# Side-chain substitutions in a nanobody against a DUF2188 protein

The site on this bacterial DUF2188 domain-containing protein poses a problem of mixed chemistry. Its strands and loops place charged and polar groups beside small hydrophobic patches, so a binder has to cover nonpolar surface without stranding polar groups away from water.

Target sequence: MNRKVYDIAKGHDGEWKGTLRGASRPSVSAPTKAQALERTVEIAKNASLSQVVIHKENGVIQNERTYGADPRRFPG

Starting nanobody (VHH): EVQLQASGGGLVQAGGSLRLSCAASRSISSFLYMGWYRQAPGKQRELVASINSYGGTYYPDSVKGRFAISRDNAENTVYLQMNSLKPEDTAVYYCNTRTFGGRNFWGQGTQVTVSS

Folding the sequences together gives this model.
């Protein structure tokens, strides 16, 4: 499956970014994590299969959200 | 497989500076995060700086304003500039990376000793 993966993470300018993995520029830039997440989720919902990975400021992954079909829902 | 080589440690007087380097065996553009941790005798390993692939940095309060992490993609190296060093900064410093695939790799430590 061709999954689009977005990272919600802090950028060099201190703003929160929603960035498609592999892209050279973010899809979303916002002053807060919540705003970046909200706008990124709207974009991710338009893909046939997507994942939004939400990072803590210190680099530890906070949680994940999956939209569309998720092969991990079917163990085995 | 990722190999990390930490270097630049040594003995320095309080108030002095050191620059640590962490050279990677592959392009650091494939890393989601690179970080520096330290561990002093009898203490737990603690994160002292991190930088993500998007340029965001983090420092705990104990080093904020004194330490600076940076990346050099051309040299596949991450640096830790340590200024205004204190005896309590004495520790073995380790670099670490997490790839986009979620795997973690650790380098060997480099000793930093700050004399009063």
């Amino acid at each position: 499956m061709n999954r689009k993966v977005y990272d919600i993470a802090k950028g060099h300018d201190g703003e929160w970014k929603g960035t498609l993995r592999g892209a050279s520029r973010p899809s979303v830039s916002a002053p807060t994590k919540a705003q970046a997440l909200e706008r990124t989720v709207e974009i991710a919902k338009n893909a046939s299969l997507s994942q939004v990975v939400i990072h803590k400021e210190n680099g530890v992954i906070q949680n994940e959200r999956t939209y569309g079909a998720d092969p991990r829902r079917f163990p085995g | 497989e990722v190999q990390l080589q930490a270097s630049g440690g040594g003995l320095v007087q309080a108030g002095g500076s050191l620059r640590l380097s962490c050279a990677a065996s592959r392009s650091i553009s494939s890393f989601l995060y690179m970080g520096w941790y330290r561990q002093a005798p009898g203490k737990q390993r603690e994160l002292v700086a991190s930088i993500n692939s998007y340029g965001g940095t983090y420092y705990p309060d104990s080093v904020k304003g004194r330490f600076a992490i940076s990346r050099d993609n051309a040299e596949n190296t991450v640096y830790l500039q340590m200024n205004s060093l204190k005896p309590e900064d004495t520790a073995v410093y380790y670099c670490n990376t997490r790839t986009f695939g979620g795997r973690n790799f650790w380098g060997q430590g480099t000793q930093v000793t700050v004399s009063s």

All structures and binding outcomes here are computed, and none has been measured in an experiment. Residues are numbered sequentially along each chain, not by an antibody scheme.

## Round 1: Position 100

The first substitution is phenylalanine 100 to serine in CDR3, where the binder's Phe100 rests against target Arg21 and hydrogen-bonds to it through the backbone. The modelled interaction gets weaker, and phenylalanine stays. No reliable pose emerges, but serine probably cannot replace the ring's broad contact with arginine.

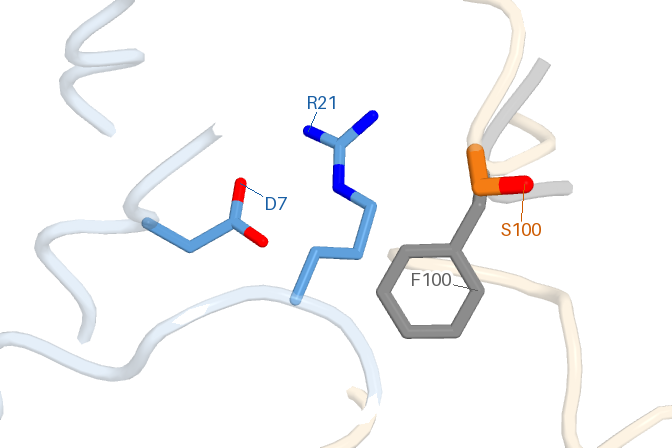
Phenylalanine 100 (gray) to serine (orange), with target Asp7 and Arg21 in blue. Dashes in these pictures mark polar contacts in a single prediction; the discussion ignores those that don't recur across predictions.

## Round 2: Position 56

Glycine 56 to glutamine alters a CDR2 residue whose backbone hydrogen-bonds to that of target Lys10. The variant is expected to be a weaker binder and is dropped. Its placement is uncertain, though the loop may need glycine's small size or flexibility.

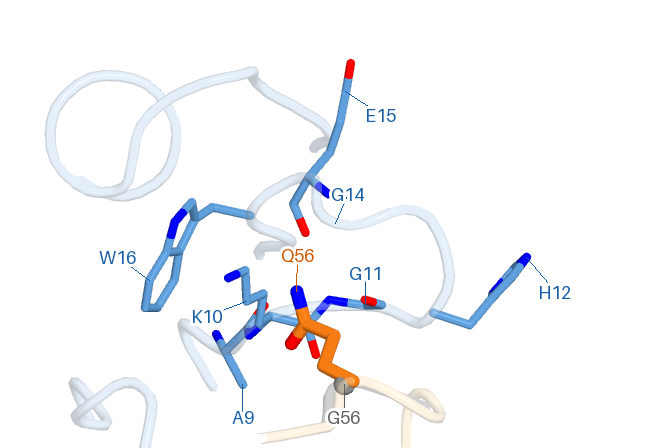
Glycine 56 to glutamine, overlaid on the earlier pose near target Lys10, Gly11 and His12.

## Round 3: Position 52

Asparagine 52 to serine shortens a CDR2 side chain that hydrogen-bonds to the backbone of target Lys10. Predicted binding weakens, so asparagine remains. The variant has no dependable pose; serine may be too short to make the bond.

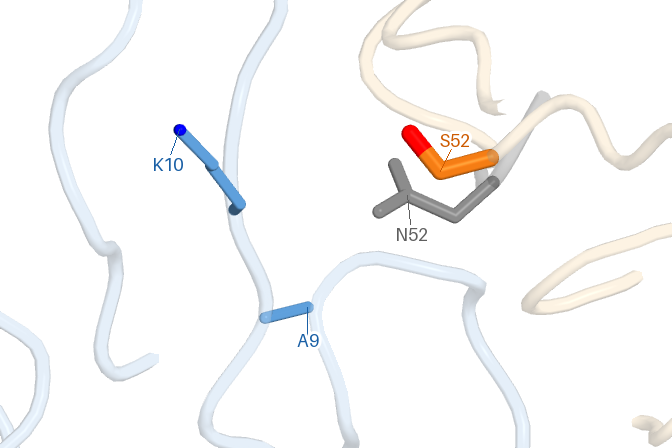
Asparagine 52 to serine, beside target Ala9 and Lys10.

## Round 4: Positions 33, 53 and 54

This round combines tyrosine 33 to leucine, serine 53 to alanine and tyrosine 54 to tryptophan. Tyr33 hydrogen-bonds to target His55 and touches it and Gly59, while Ser53 has no steady partner. Tyr54 lies across target Asp7, Ala9 and Thr19, with a hydrogen bond to Asp7 and a backbone-to-backbone bond with His12.

The modelled interaction gets stronger, and all three substitutions carry forward. Leu33 touches only Gly59, and Ala53 remains unpartnered. Trp54 gives up the Asp7 hydrogen bond, keeps the other contacts and reaches His55. Elsewhere, binder Leu47 leaves target Asn58, and Phe100 loses its bond to Arg21. Broader packing may outweigh the lost bonds, although this round cannot credit any one substitution.

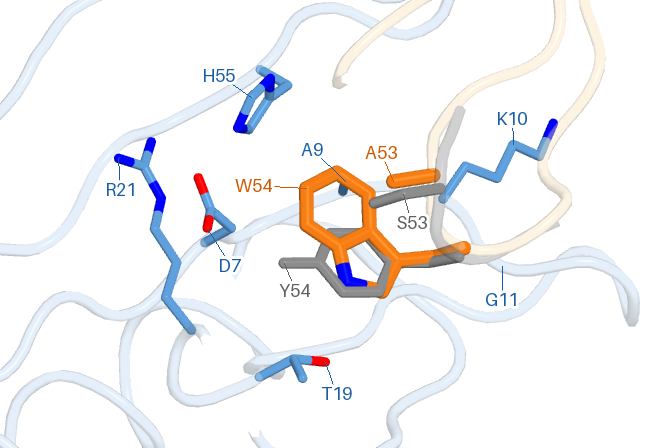
Tyrosine 54 to tryptophan and serine 53 to alanine, near target Asp7, Ala9, Thr19 and His55.

## Round 5: Position 58

Tyrosine 58 to phenylalanine removes the hydroxyl from a CDR2 ring lying against target Glu57 and Asn58. Predicted binding is about the same, and tyrosine is retained. Phenylalanine meets the same residues, suggesting that the hydroxyl contributes little.

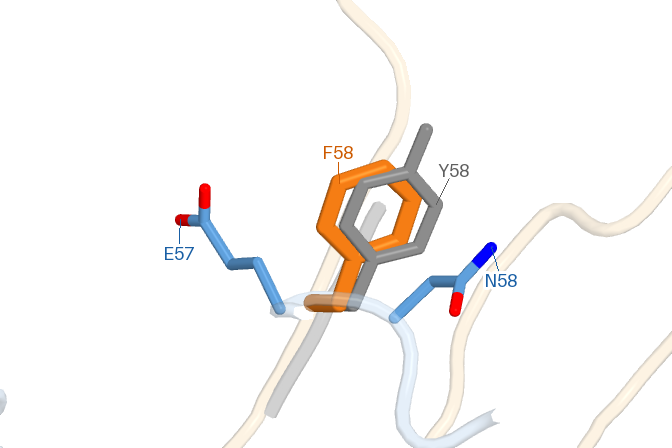
Tyrosine 58 to phenylalanine, beside target Glu57 and Asn58.

## Round 6: Position 58

Tyrosine 58 to serine replaces the ring against target Glu57 and Asn58 with a small polar group. This variant is expected to be a much weaker binder and is set aside. It cannot be placed reliably, but lost ring packing is a plausible cause.

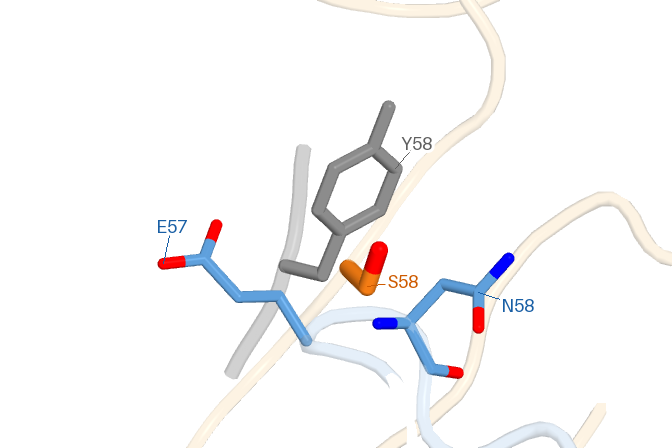
Tyrosine 58 to serine, with target Glu57 and Asn58.

## Round 7: Position 58

Tyrosine 58 to histidine offers target Glu57 and Asn58 a different ring. The modelled interaction gets weaker, so tyrosine stays. Histidine touches both residues, but binder Ser50 loses its hydrogen bond to the backbone of target Asn58. A smaller, more polar ring may support this loop less well.

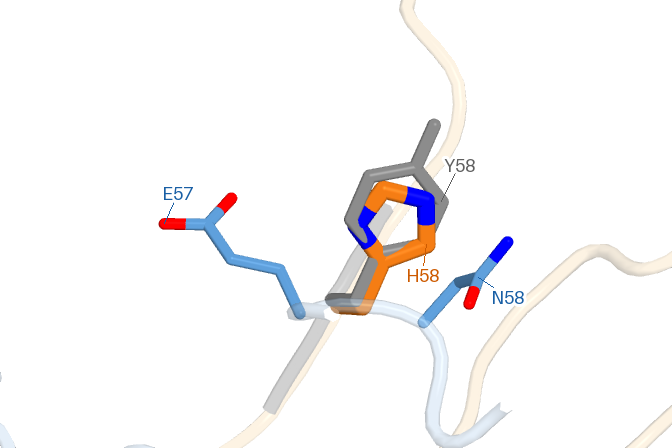
Tyrosine 58 to histidine, next to target Glu57 and Asn58.

## Round 8: Positions 32, 56 and 98

The substitutions are leucine 32 to phenylalanine, glycine 56 to arginine and arginine 98 to lysine. Leu32 contacts target His55 and Ile61, Gly56 bonds to the Lys10 backbone, and Arg98 grazes Val60. Predicted binding is far weaker, and the set is discarded. No trustworthy pose is available. Replacing Gly56 is a suspect, given round 2, but the effects cannot be separated.

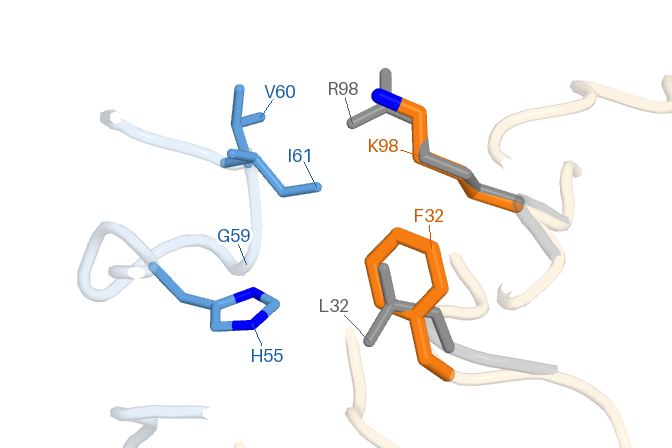
Leucine 32 to phenylalanine and arginine 98 to lysine, overlaid on the earlier pose near target His55, Val60 and Ile61.

## Round 9: Position 32

Leucine 32 to methionine changes the CDR1 side chain against target His55 and Ile61. The modelled interaction gets much stronger, making this the best design so far. Met32 keeps both partners, while binder Leu33 gains target Val60 and framework Leu47 regains target Asn58. The flexible, unbranched chain probably lets neighbouring residues settle closer.

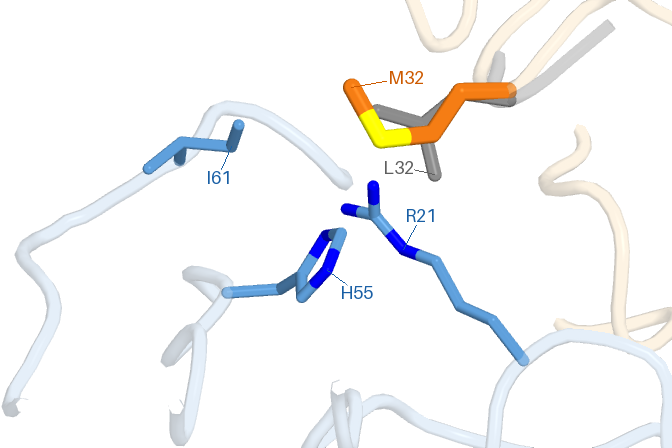
Leucine 32 to methionine, with target Arg21, His55 and Ile61.

## Round 10: Position 101

Glycine 101 to serine affects a CDR3 residue with no lasting target contact. Predicted binding is essentially unchanged, and glycine is kept. Serine also finds no partner, which likely explains the indifference.

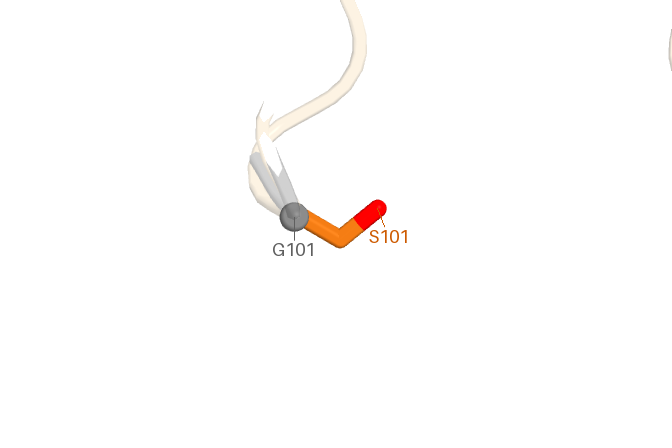
Glycine 101 to serine, with no target residue near enough to draw.

## Round 11: Position 33

Leucine 33 to glutamate puts a charge where the binder meets target Gly59 and Val60. A much weaker binder is expected, so leucine remains. The pose is unresolved, but burying a carboxylate against this nonpolar patch would probably be costly.

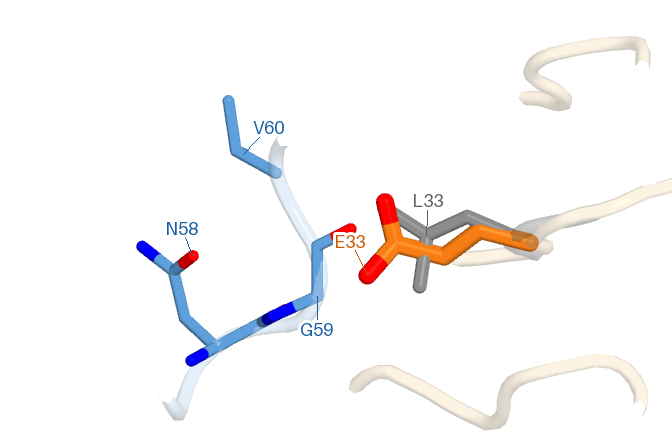
Leucine 33 to glutamate, overlaid on the earlier pose near target Asn58, Gly59 and Val60.

## Round 12: Position 98

Arginine 98 to lysine is now made alone, at a CDR3 residue that only brushes target Ile61. The variant is expected to be a stronger binder and becomes the best design so far. Lys98 just reaches target Val60, and such marginal contacts do not explain the gain.

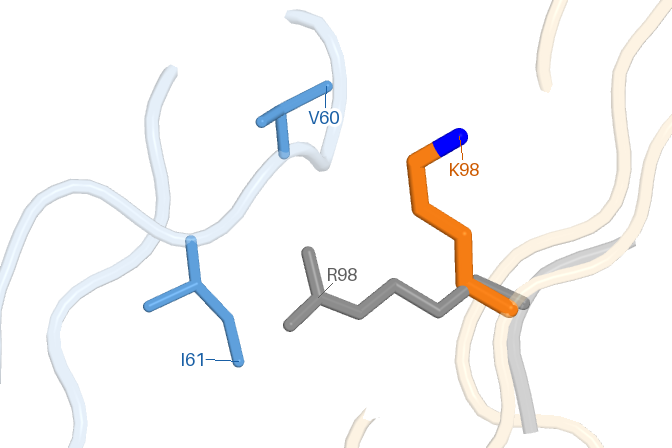
Arginine 98 to lysine, near target Val60 and Ile61.

## Round 13: Position 55

Glycine 55 to serine adds a side chain where CDR2 skims target Gly11 and His12. The modelled interaction holds about steady, and glycine stays. Serine rests against His12, apparently with little net benefit.

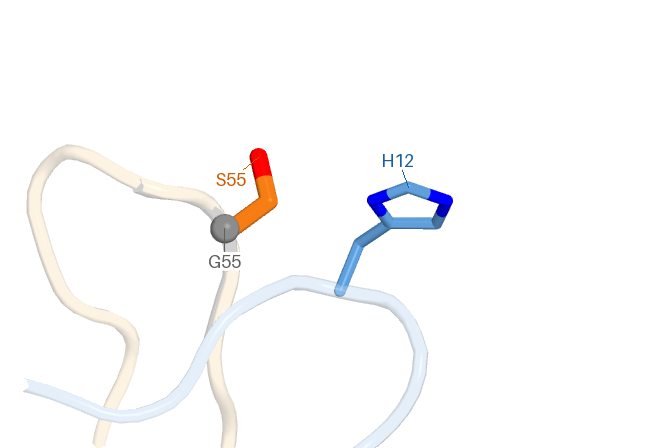
Glycine 55 to serine, beside target His12.

## Round 14: Positions 32, 33 and 54

Methionine 32 to lysine accompanies two reversions, leucine 33 to tyrosine and tryptophan 54 to tyrosine. Met32 touches target His55 and Ile61, and Leu33 touches Gly59 and Val60. Trp54 covers Asp7, Ala9, Thr19 and His55 and bonds to the His12 backbone.

The modelled interaction gets far weaker, and none is kept. Lys32 retains methionine's partners, Tyr33 touches only Gly59, and Tyr54 trades His55 contact for a hydrogen bond to Asp7. Binder Gly56 recovers a backbone bond to target Lys10 that had lapsed. Reduced packing and a charge beside Ile61 may both contribute.

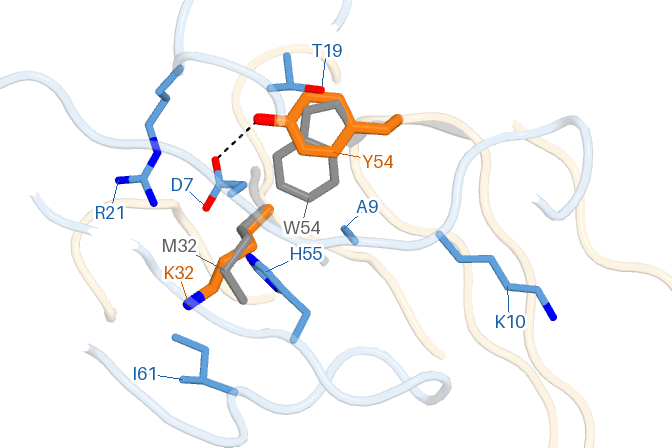
Tryptophan 54 to tyrosine and methionine 32 to lysine, near target Asp7, Thr19, His55 and Ile61.

## Round 15: Position 58

Tyrosine 58 to lysine exchanges the ring against target Glu57 and Asn58 for a positively charged chain. Predicted binding falls sharply, so tyrosine remains. With no credible pose, the inference is that any attraction to Glu57 fails to replace a flat packing surface.

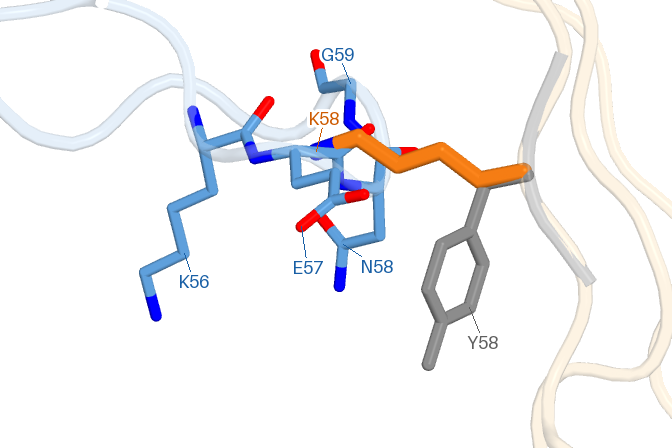
Tyrosine 58 to lysine, overlaid on the earlier pose near target Lys56, Glu57 and Asn58.

## Round 16: Positions 50, 52 and 58

Serine 50 to aspartate, asparagine 52 to aspartate and tyrosine 58 to threonine are made together. Ser50 and Asn52 bond to the target backbone at Asn58 and Lys10, respectively, and Tyr58 contacts target Glu57 and Asn58. The result is expected to be a far weaker binder and is dropped. Its pose is uncertain, and ring loss, disrupted hydrogen bonds or added negative charge could each be responsible.

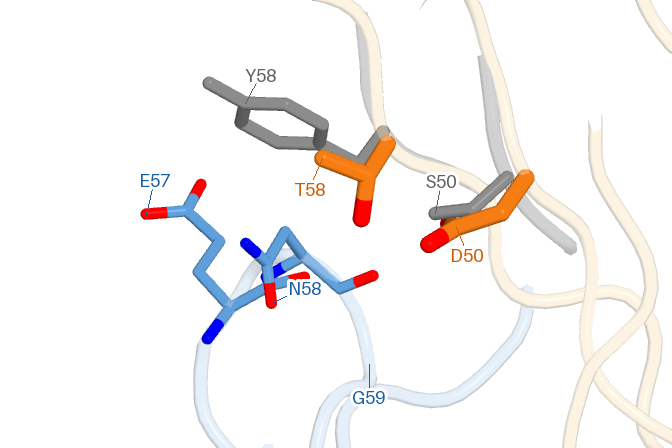
Tyrosine 58 to threonine and serine 50 to aspartate, overlaid on the earlier pose near target Glu57, Asn58 and Gly59.

## Round 17: Position 33

Leucine 33 to tyrosine restores the original residue where leucine touches target Gly59 and Val60. The modelled interaction gets weaker, and leucine stays. Tyr33 keeps Gly59 and both contacts and hydrogen-bonds to His55, but misses Val60. Binder Met32 also loses target Ile61, and Ser50 loses its bond to target Asn58. The bulkier ring seems to gain its bond at its neighbours' expense.

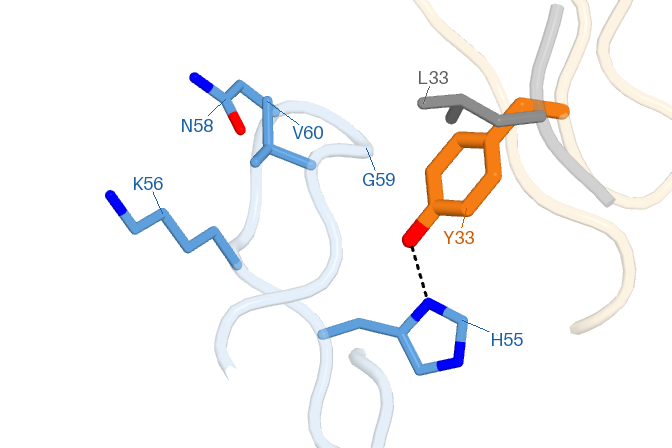
Leucine 33 to tyrosine, with target His55, Asn58, Gly59 and Val60.

## The resulting design and what the target favors

The best design overall comes from round 12 and carries Met32, Leu33, Ala53, Trp54 and Lys98. It is expected to be a much stronger binder than the starting nanobody, and its interface is predicted with confidence.

Final sequence: EVQLQASGGGLVQAGGSLRLSCAASRSISSFMLMGWYRQAPGKQRELVASINAWGGTYYPDSVKGRFAISRDNAENTVYLQMNSLKPEDTAVYYCNTKTFGGRNFWGQGTQVTVSS

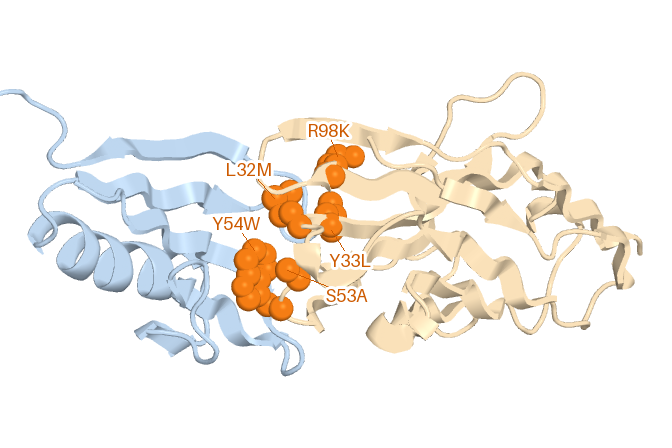
The final complex, with the target pale blue, the binder pale orange and side chains that differ from the start as orange spheres.

In CDR1, the predictions favor nonpolar aliphatic side chains: methionine at 32 against target His55 and Ile61, and leucine at 33 against Gly59 and Val60. They favor tyrosine or phenylalanine at binder position 58 against target Glu57 and Asn58, and phenylalanine at 100 against Arg21. Tryptophan at 54 spans target Asp7, Ala9, Thr19 and His55, although its benefit is never isolated. Binder Ser50 and Asn52 supply hydrogen bonds to the target backbone, and lysine is preferred to arginine at 98 for unclear reasons.

Serine at binder position 55 or 101 makes little difference. The predictions argue against removing the rings at 58 and 100, shortening Asn52, enlarging Gly56, or placing a charge at 33 and possibly 32. They also disfavor tyrosine at 33, where an added hydrogen bond appears to be worth less than the fit of the surrounding residues.